# Designing a nanobody against a Flavobacteriia Hpt domain

The binder covers a mostly helical surface of an Hpt domain-containing protein from Flavobacteriia, where nonpolar side chains lie among acidic and polar ones. All structures and outcomes here are computed predictions of the interface, not measurements.

Target sequence: MQSEGTYHNLETLRLTTEGDKDFEAILIQAFCEEAPGMVQGMKEAYESGNLQEMGRHAHSLKPNAQMFGIDSIRESILAVETLGKENRTTPELAGYIDEIVLVLTQVVKELE

Starting nanobody: QVQLQESGGGSVQAGGSLRLSCVASGSVRGIYLADWYRQAPGKQRELVAGITSDGLTRYGDFVKGRFTISRDNAKNTVYLQMDSLKPEDTAVYYCAAWVVDGDGDLAYYWGHGTQVTVSS

Here is the predicted structure of the unmutated complex.
């Protein structure tokens, strides 16, 4: 079904690596190895009520999302980071967390 | 605004060592990925070394174990230790980096370069 889209694009990464495919592969592998732990850390901090730690994980995801063109979750990442910094919740917070988890899990599968 | 500033260049005799530094200053949260390039007169720019935020490194083929890239995240600084220098290493050395600013946004910067001159 052509309605399934990719959640990432490698344009920024490829401009950065200037055609060095071995280096590109190293950066992709590093992302795939680290992202699940960052996402799980954010989720666990949220579930335990440690909102500042939750926000720190969201903060750490932001430059990786930019490098790998994961644009659909940019607003959710910013919202989780902001709410964590302010040490507060809203009814929408769980939805932001769920979207980040879903999309980043899918991106890792797309890049493997 | 973010700026990259190289230092540590100069003149040294063949076989000597130099340590280059590249400091990211301004509204900087950290360096995501940094490279050292060099360009000698009449030659194309070439990669010397690169380092990622988690410390993965790469080197140009001509380095052959003589140079070591490293970083100090607390100082937003990237280093190039250059040992066993040869006259062929004479060039302007540039730092280029993807830097995360205080807002968490990622952008690409070049330094102004530092001259390295190796005498025989």
């Amino acid at each position: 079904m052509q309605s399934e889209g990719t959640y990432h694009n490698l344009e920024t990464l490829r401009l950065t690596t200037e055609g060095d495919k071995d280096f590109e592969a190293i950066l992709i592998q590093a992302f795939c190895e680290e992202a699940p732990g960052m996402v799980q850390g954010m989720k666990e901090a949220y579930e335990s009520g440690n909102l500042q730690e939750m926000g720190r994980h969201a903060h750490s995801l932001k430059p990786n999302a930019q490098m790998f063109g994961i644009d659909s979750i940019r607003e959710s990442i910013l919202a989780v980071e902001t709410l964590g910094k302010e040490n507060r919740t809203t009814p929408e917070l769980a939805g932001y967390i769920d979207e980040i988890v879903l999309v980043l899990t899918q991106v890792v599968k797309e890049l493997e | 605004q973010v700026q990259l500033q190289e230092s540590g260049g100069g003149s040294v005799q063949a076989g000597g060592s130099l340590r280059l530094s590249c400091v990211a200053s301004g509204s900087v949260r950290g360096i995501y990925l940094a490279d050292w390039y060099r360009q000698a007169p009449g030659k194309q720019r070439e990669l010397v070394a690169g380092i990622t935020s988690d410390g993965l490194t790469r080197y140009g083929d001509f380095v052959k174990g003589r140079f070591t890239i490293s970083r100090d995240n607390a100082k937003n600084t990237v280093y190039l230790q250059m040992d066993s220098l040869k006259p062929e290493d004479t060039a302007v050395y540039y730092c280029a980096a993807w830097v995360v600013d205080g807002d968490g946004d990622l952008a690409y910067y070049w330094g102004h370069g530092t001259q390295v001159t190796v005498s025989s």

Numbering runs sequentially along each chain, without an antibody scheme. Every mutation is in the binder, and each mutant is compared with the best design so far.

## The helical face and its edges

Q: What does L33I do in CDR1?

A: Predicted binding is weaker. L33 packs against the target's T16 and F23, and the mutant has no reliable pose. Isoleucine is just as nonpolar but branches nearer the backbone, so shape may matter here.

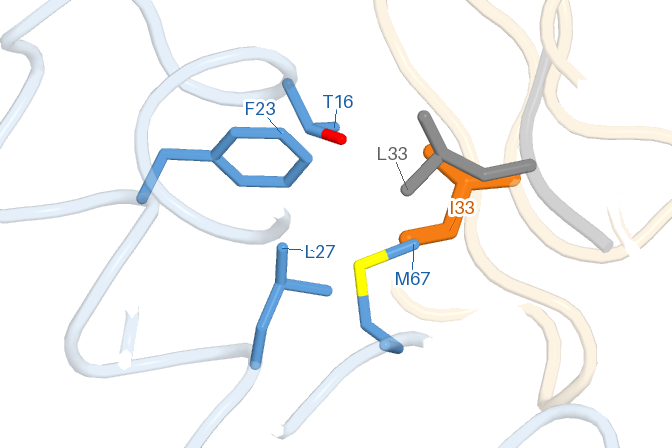
L33I near the target's T16, F23, L27 and M67, with the old side chain gray, the new one orange and target residues blue. These views use one predicted model apiece and draw its polar contacts as dashes; a bond that most other predictions lack is treated as absent in the text.

Q: How does R58M in CDR2 fare?

A: Predicted affinity falls. R58 forms a salt bridge with the target's D20 and rests on F23. Methionine cannot keep that bridge and may offer too little in return, though its placement is uncertain.

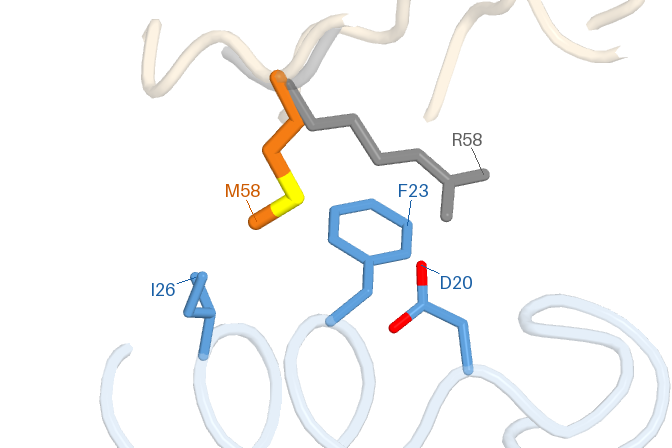
R58M laid onto the earlier pose, near the target's D20, F23 and I26.

Q: What follows from V100L in CDR3?

A: The modelled interface deteriorates. V100 sits against the target's P63. Leucine's extra carbon might crowd that contact, but the mutant cannot be positioned with confidence.

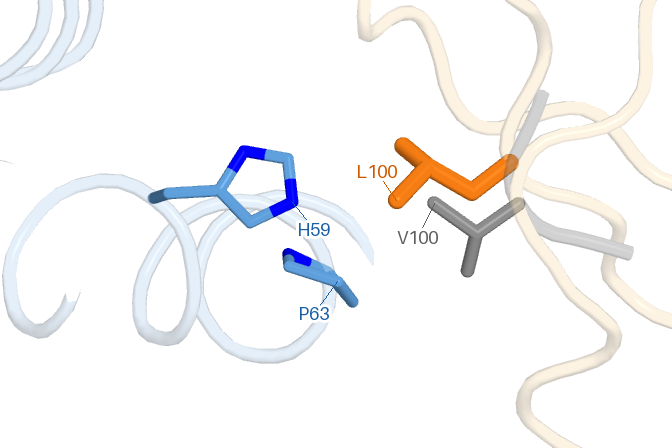
V100L beside the target's H59 and P63.

Q: And G104Q, further along CDR3?

A: Predicted affinity decreases. G104 only grazes the target's K62, P63 and Q66, and no dependable pose emerges with glutamine. The loop may need glycine's flexibility or small size.

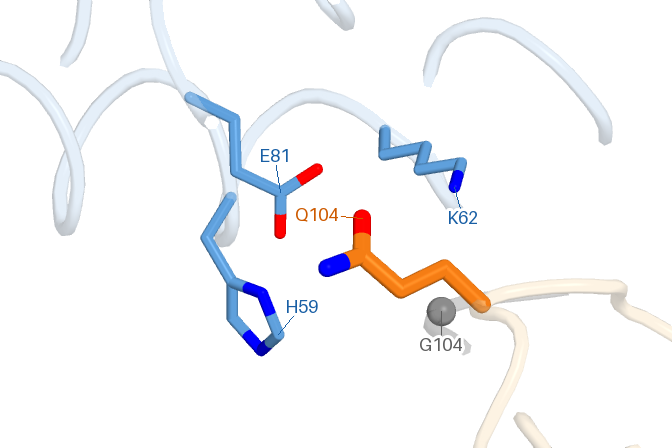
G104Q laid onto the earlier pose, near the target's H59, K62 and E81.

## CDR2 and the surface around target F23

Q: What happens with R58Y?

A: Predicted binding is weaker. Tyrosine could in principle stack on the target's F23, but it gives up the salt bridge to D20. Its ring may be too bulky, although the pose is too doubtful to tell.

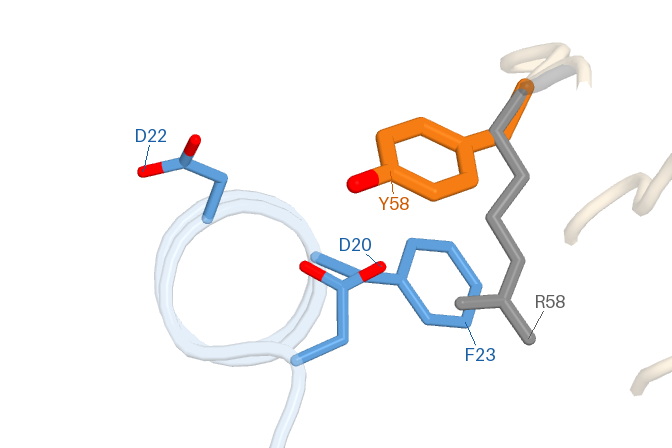
R58Y laid onto the earlier pose, near the target's D20, D22 and F23.

Q: What about a shorter side chain, R58T?

A: Predicted affinity falls. Threonine also forfeits the bridge to the target's D20, and its hydroxyl may suit the F23 ring poorly. This is an inference, since the model does not settle on a pose.

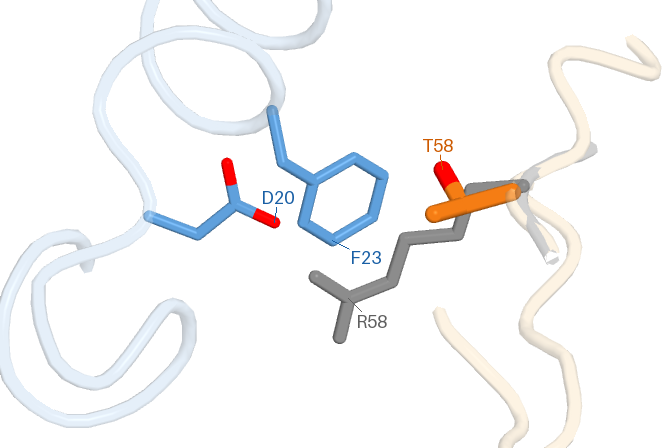
R58T laid onto the earlier pose, near the target's D20 and F23.

Q: How does L56P affect the design?

A: The modelled interface deteriorates. L56 only brushes the target's I26 at this stage, so lost contact explains little. Proline restricts the backbone and could distort CDR2, but there is no trustworthy pose to check.

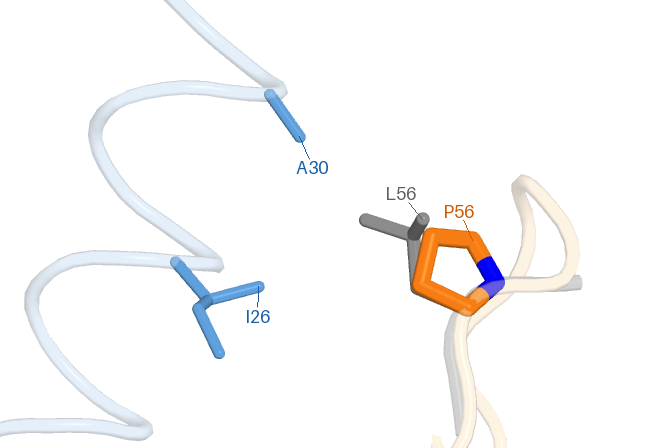
L56P laid onto the earlier pose, near the target's I26 and A30.

Q: What is the effect of T52F?

A: Predicted affinity decreases. T52 lies against the target's F23, and a much larger ring may not fit there. Where the mutant sits remains unclear.

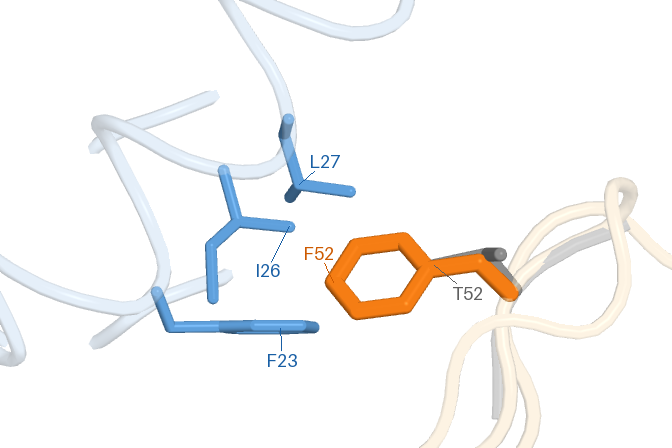
T52F laid onto the earlier pose, near the target's F23, I26 and L27.

Q: What does R58V bring?

A: Predicted binding is stronger, and R58V is carried forward. Valine gives up the salt bridge to the target's D20 and packs on D22 and F23. The binder's T52 leaves F23 while its D35 meets that ring, and framework Y37 gains a hydrogen bond to the target's T16 backbone and contact with E18.

Valine is smaller than methionine or tyrosine and lacks threonine's hydroxyl. Being both compact and nonpolar may let it settle closer to this surface.

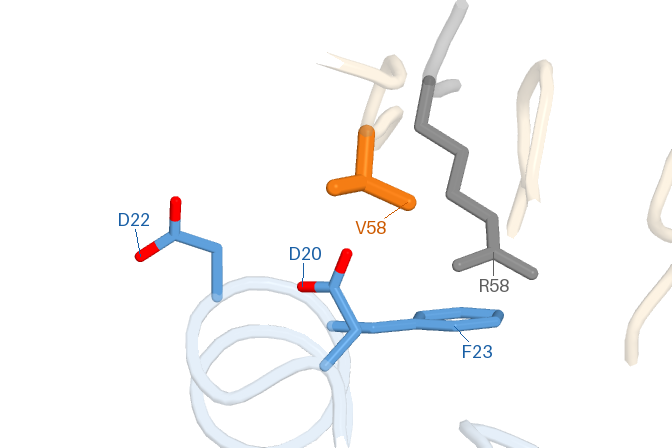
R58V beside the target's D20, D22 and F23.

## CDR3 and CDR1 around target M67 and H59

Q: What does W98L do in CDR3?

A: Predicted affinity falls sharply. W98 packs on the target's T12, T16 and M67 and hydrogen-bonds to T16. Leucine has neither the broad ring nor its hydrogen-bond donor, and either loss could matter. The mutant yields no credible pose.

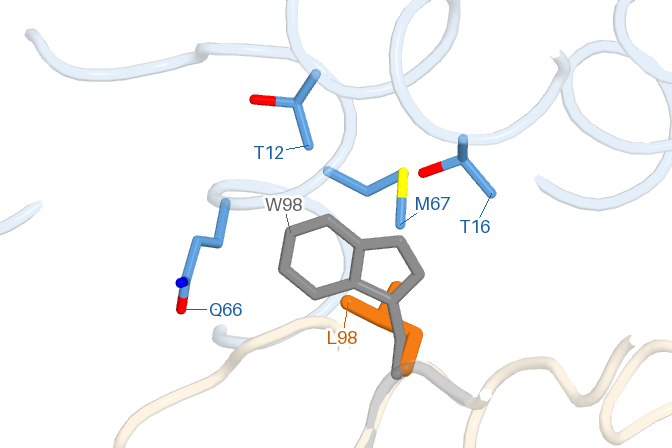
W98L laid onto the earlier pose, near the target's T12, T16, Q66 and M67.

Q: What comes of reversing a CDR1 charge with R29E?

A: Predicted affinity increases greatly, so R29E joins R58V. By now R29 only hydrogen-bonds to the target's H59, without its initial salt bridge to E81. Glutamate also bonds to H59 and packs against it, perhaps making a better partner for histidine. Elsewhere, the binder's S53 gains a hydrogen bond to the target's E34, while Y37 loses contact with E18. These modest changes do not fully explain so large a gain.

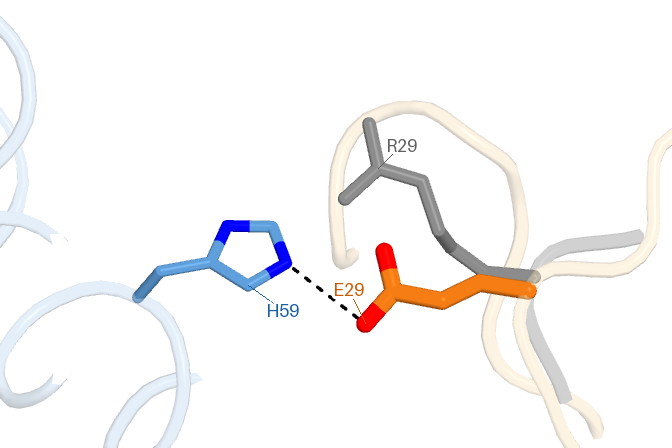
R29E beside the target's H59.

## The contacts around target I26 and P63

Q: How does L56N fare in CDR2?

A: Predicted binding is much weaker. L56 now packs on the target's I26, Q29 and A30, whereas asparagine scarcely reaches I26. The binder's T52 also loses I26 and A30, and S53 loses its bond to E34, although Y37 regains E18. A polar amide seems a poor match for this largely nonpolar patch.

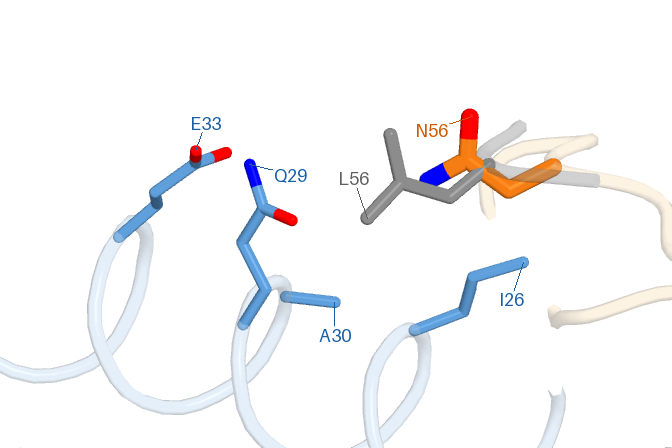
L56N near the target's I26, Q29, A30 and E33.

Q: What happens with L106F in CDR3?

A: The modelled interface improves, and L106F is kept alongside R29E/R58V. Phenylalanine retains leucine's packing on the target's P63, Q66 and M67, though the backbone hydrogen bond to Q66 goes. The binder's Y37, L47 and Y108 gain contacts with the target's E18, D20 and T16, respectively. Meanwhile V100 leaves P63, and the hydrogen bonds from S53 to E34 and from D103 to K62 disappear. The broader ring and added packing appear to outweigh those losses.

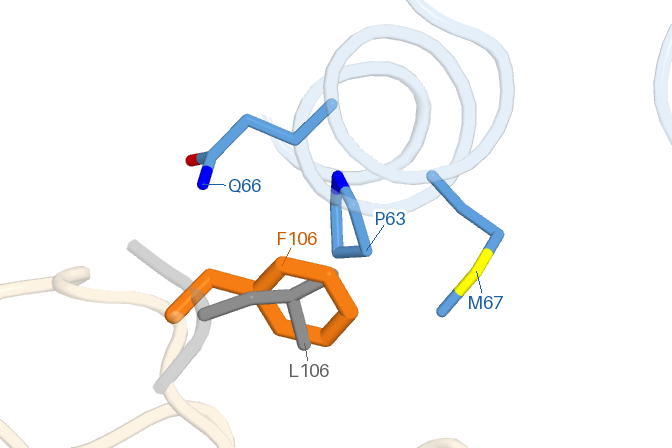
L106F against the target's P63, Q66 and M67.

Q: What if V58R restores the original CDR2 residue?

A: Predicted affinity drops steeply. Arginine recovers the salt bridge to the target's D20 and still touches F23, but loses valine's contacts with D22 and I26. The binder's D35 leaves F23, and Y37 loses both T16 and E18. This suggests that close packing across the region is worth more than the charge pair.

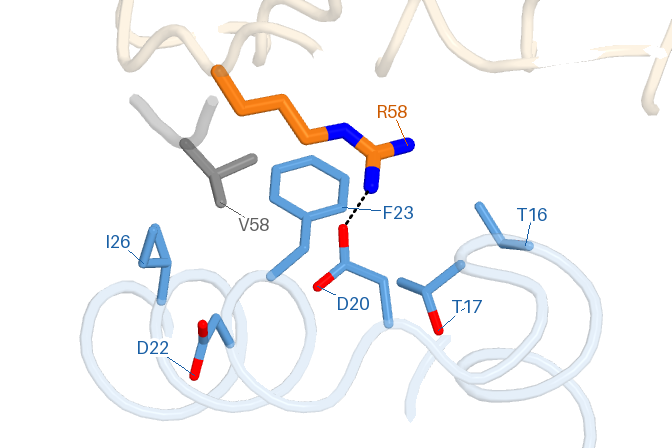
V58R near the target's T16, T17, D20, D22, F23 and I26.

Q: What does an acidic side chain do in L56D?

A: The modelled interface deteriorates markedly. Leucine's packing on the target's I26, Q29 and A30 shrinks to a glancing touch on I26. The binder's T52 loses I26 and A30, and V58 loses I26. Uncharged asparagine also fares badly, so the missing nonpolar packing is a likelier cause than charge alone.

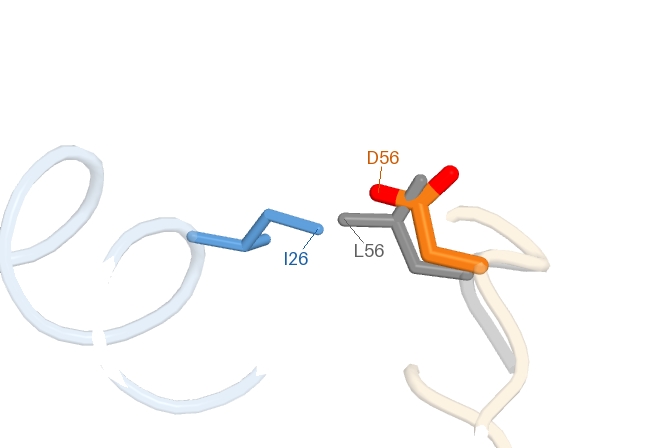
L56D near the target's I26, with the old binder laid onto the new pose.

Q: What does an added hydroxyl do in F106Y?

A: Predicted binding is far weaker. Tyrosine hydrogen-bonds to the backbone of the target's P63 and M67 and still packs on P63 and Q66, but no longer on M67. The binder's W98 gains packing on T16. The cost of burying a hydroxyl may exceed what its bonds repay, though the contacts alone do not account for the size of the drop.

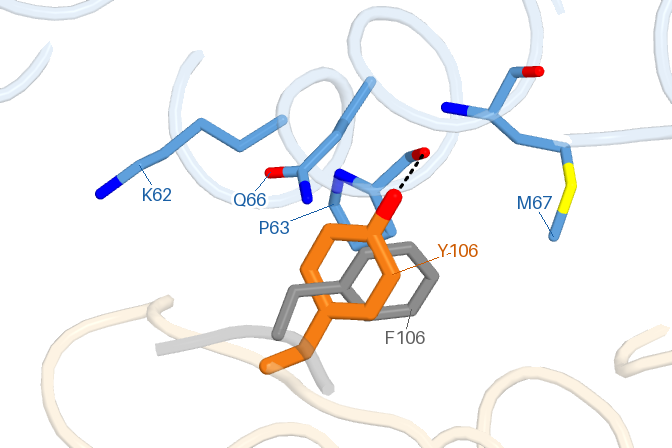
F106Y near the target's K62, P63, Q66 and M67.

## What this target wants from a binder

The best design overall is R29E/R58V/L106F. Its predicted binding is far stronger than the starting nanobody's, and its interface is modelled with confidence.

Final sequence: QVQLQESGGGSVQAGGSLRLSCVASGSVEGIYLADWYRQAPGKQRELVAGITSDGLTVYGDFVKGRFTISRDNAKNTVYLQMDSLKPEDTAVYYCAAWVVDGDGDFAYYWGHGTQVTVSS

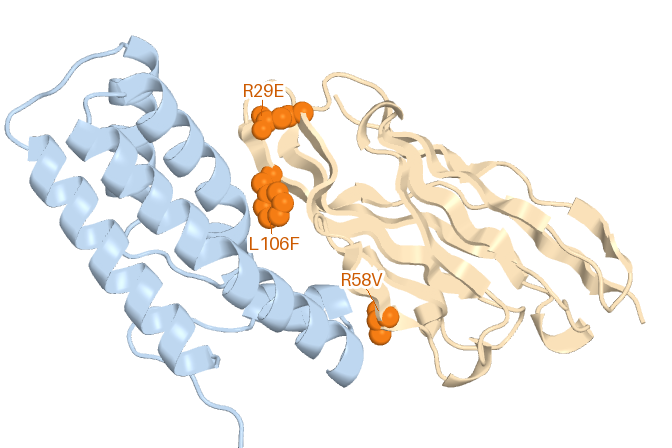
The final complex, with the target pale blue, the binder pale orange and side chains that differ from the start as orange spheres.

The predictions favor closely fitted, mostly nonpolar side chains over the target's F23, I26 and A30. That means compact valine at binder position 58, leucine at 33 and 56, and a small residue such as threonine at 52.

Around the target's P63 and M67, they favor aromatic rings: phenylalanine at binder position 106 and tryptophan at 98, which also hydrogen-bonds to T16. The binder's Y32 contributes here too, but is untested.

At the polar edges, glutamate is preferred to arginine at binder position 29, facing the target's H59. Framework Y37 and R45, also untested, engage the target's T16 and E18.

The predictions argue against polar residues or proline at binder position 56, long, bulky or polar ones at 58, a smaller side chain at 98 and a hydroxyl on the ring at 106. With less structural certainty, they also disfavor isoleucine at 33 and added bulk at 52, 100 and 104. On this surface, avoid trading good packing for an extra salt bridge or hydrogen bond.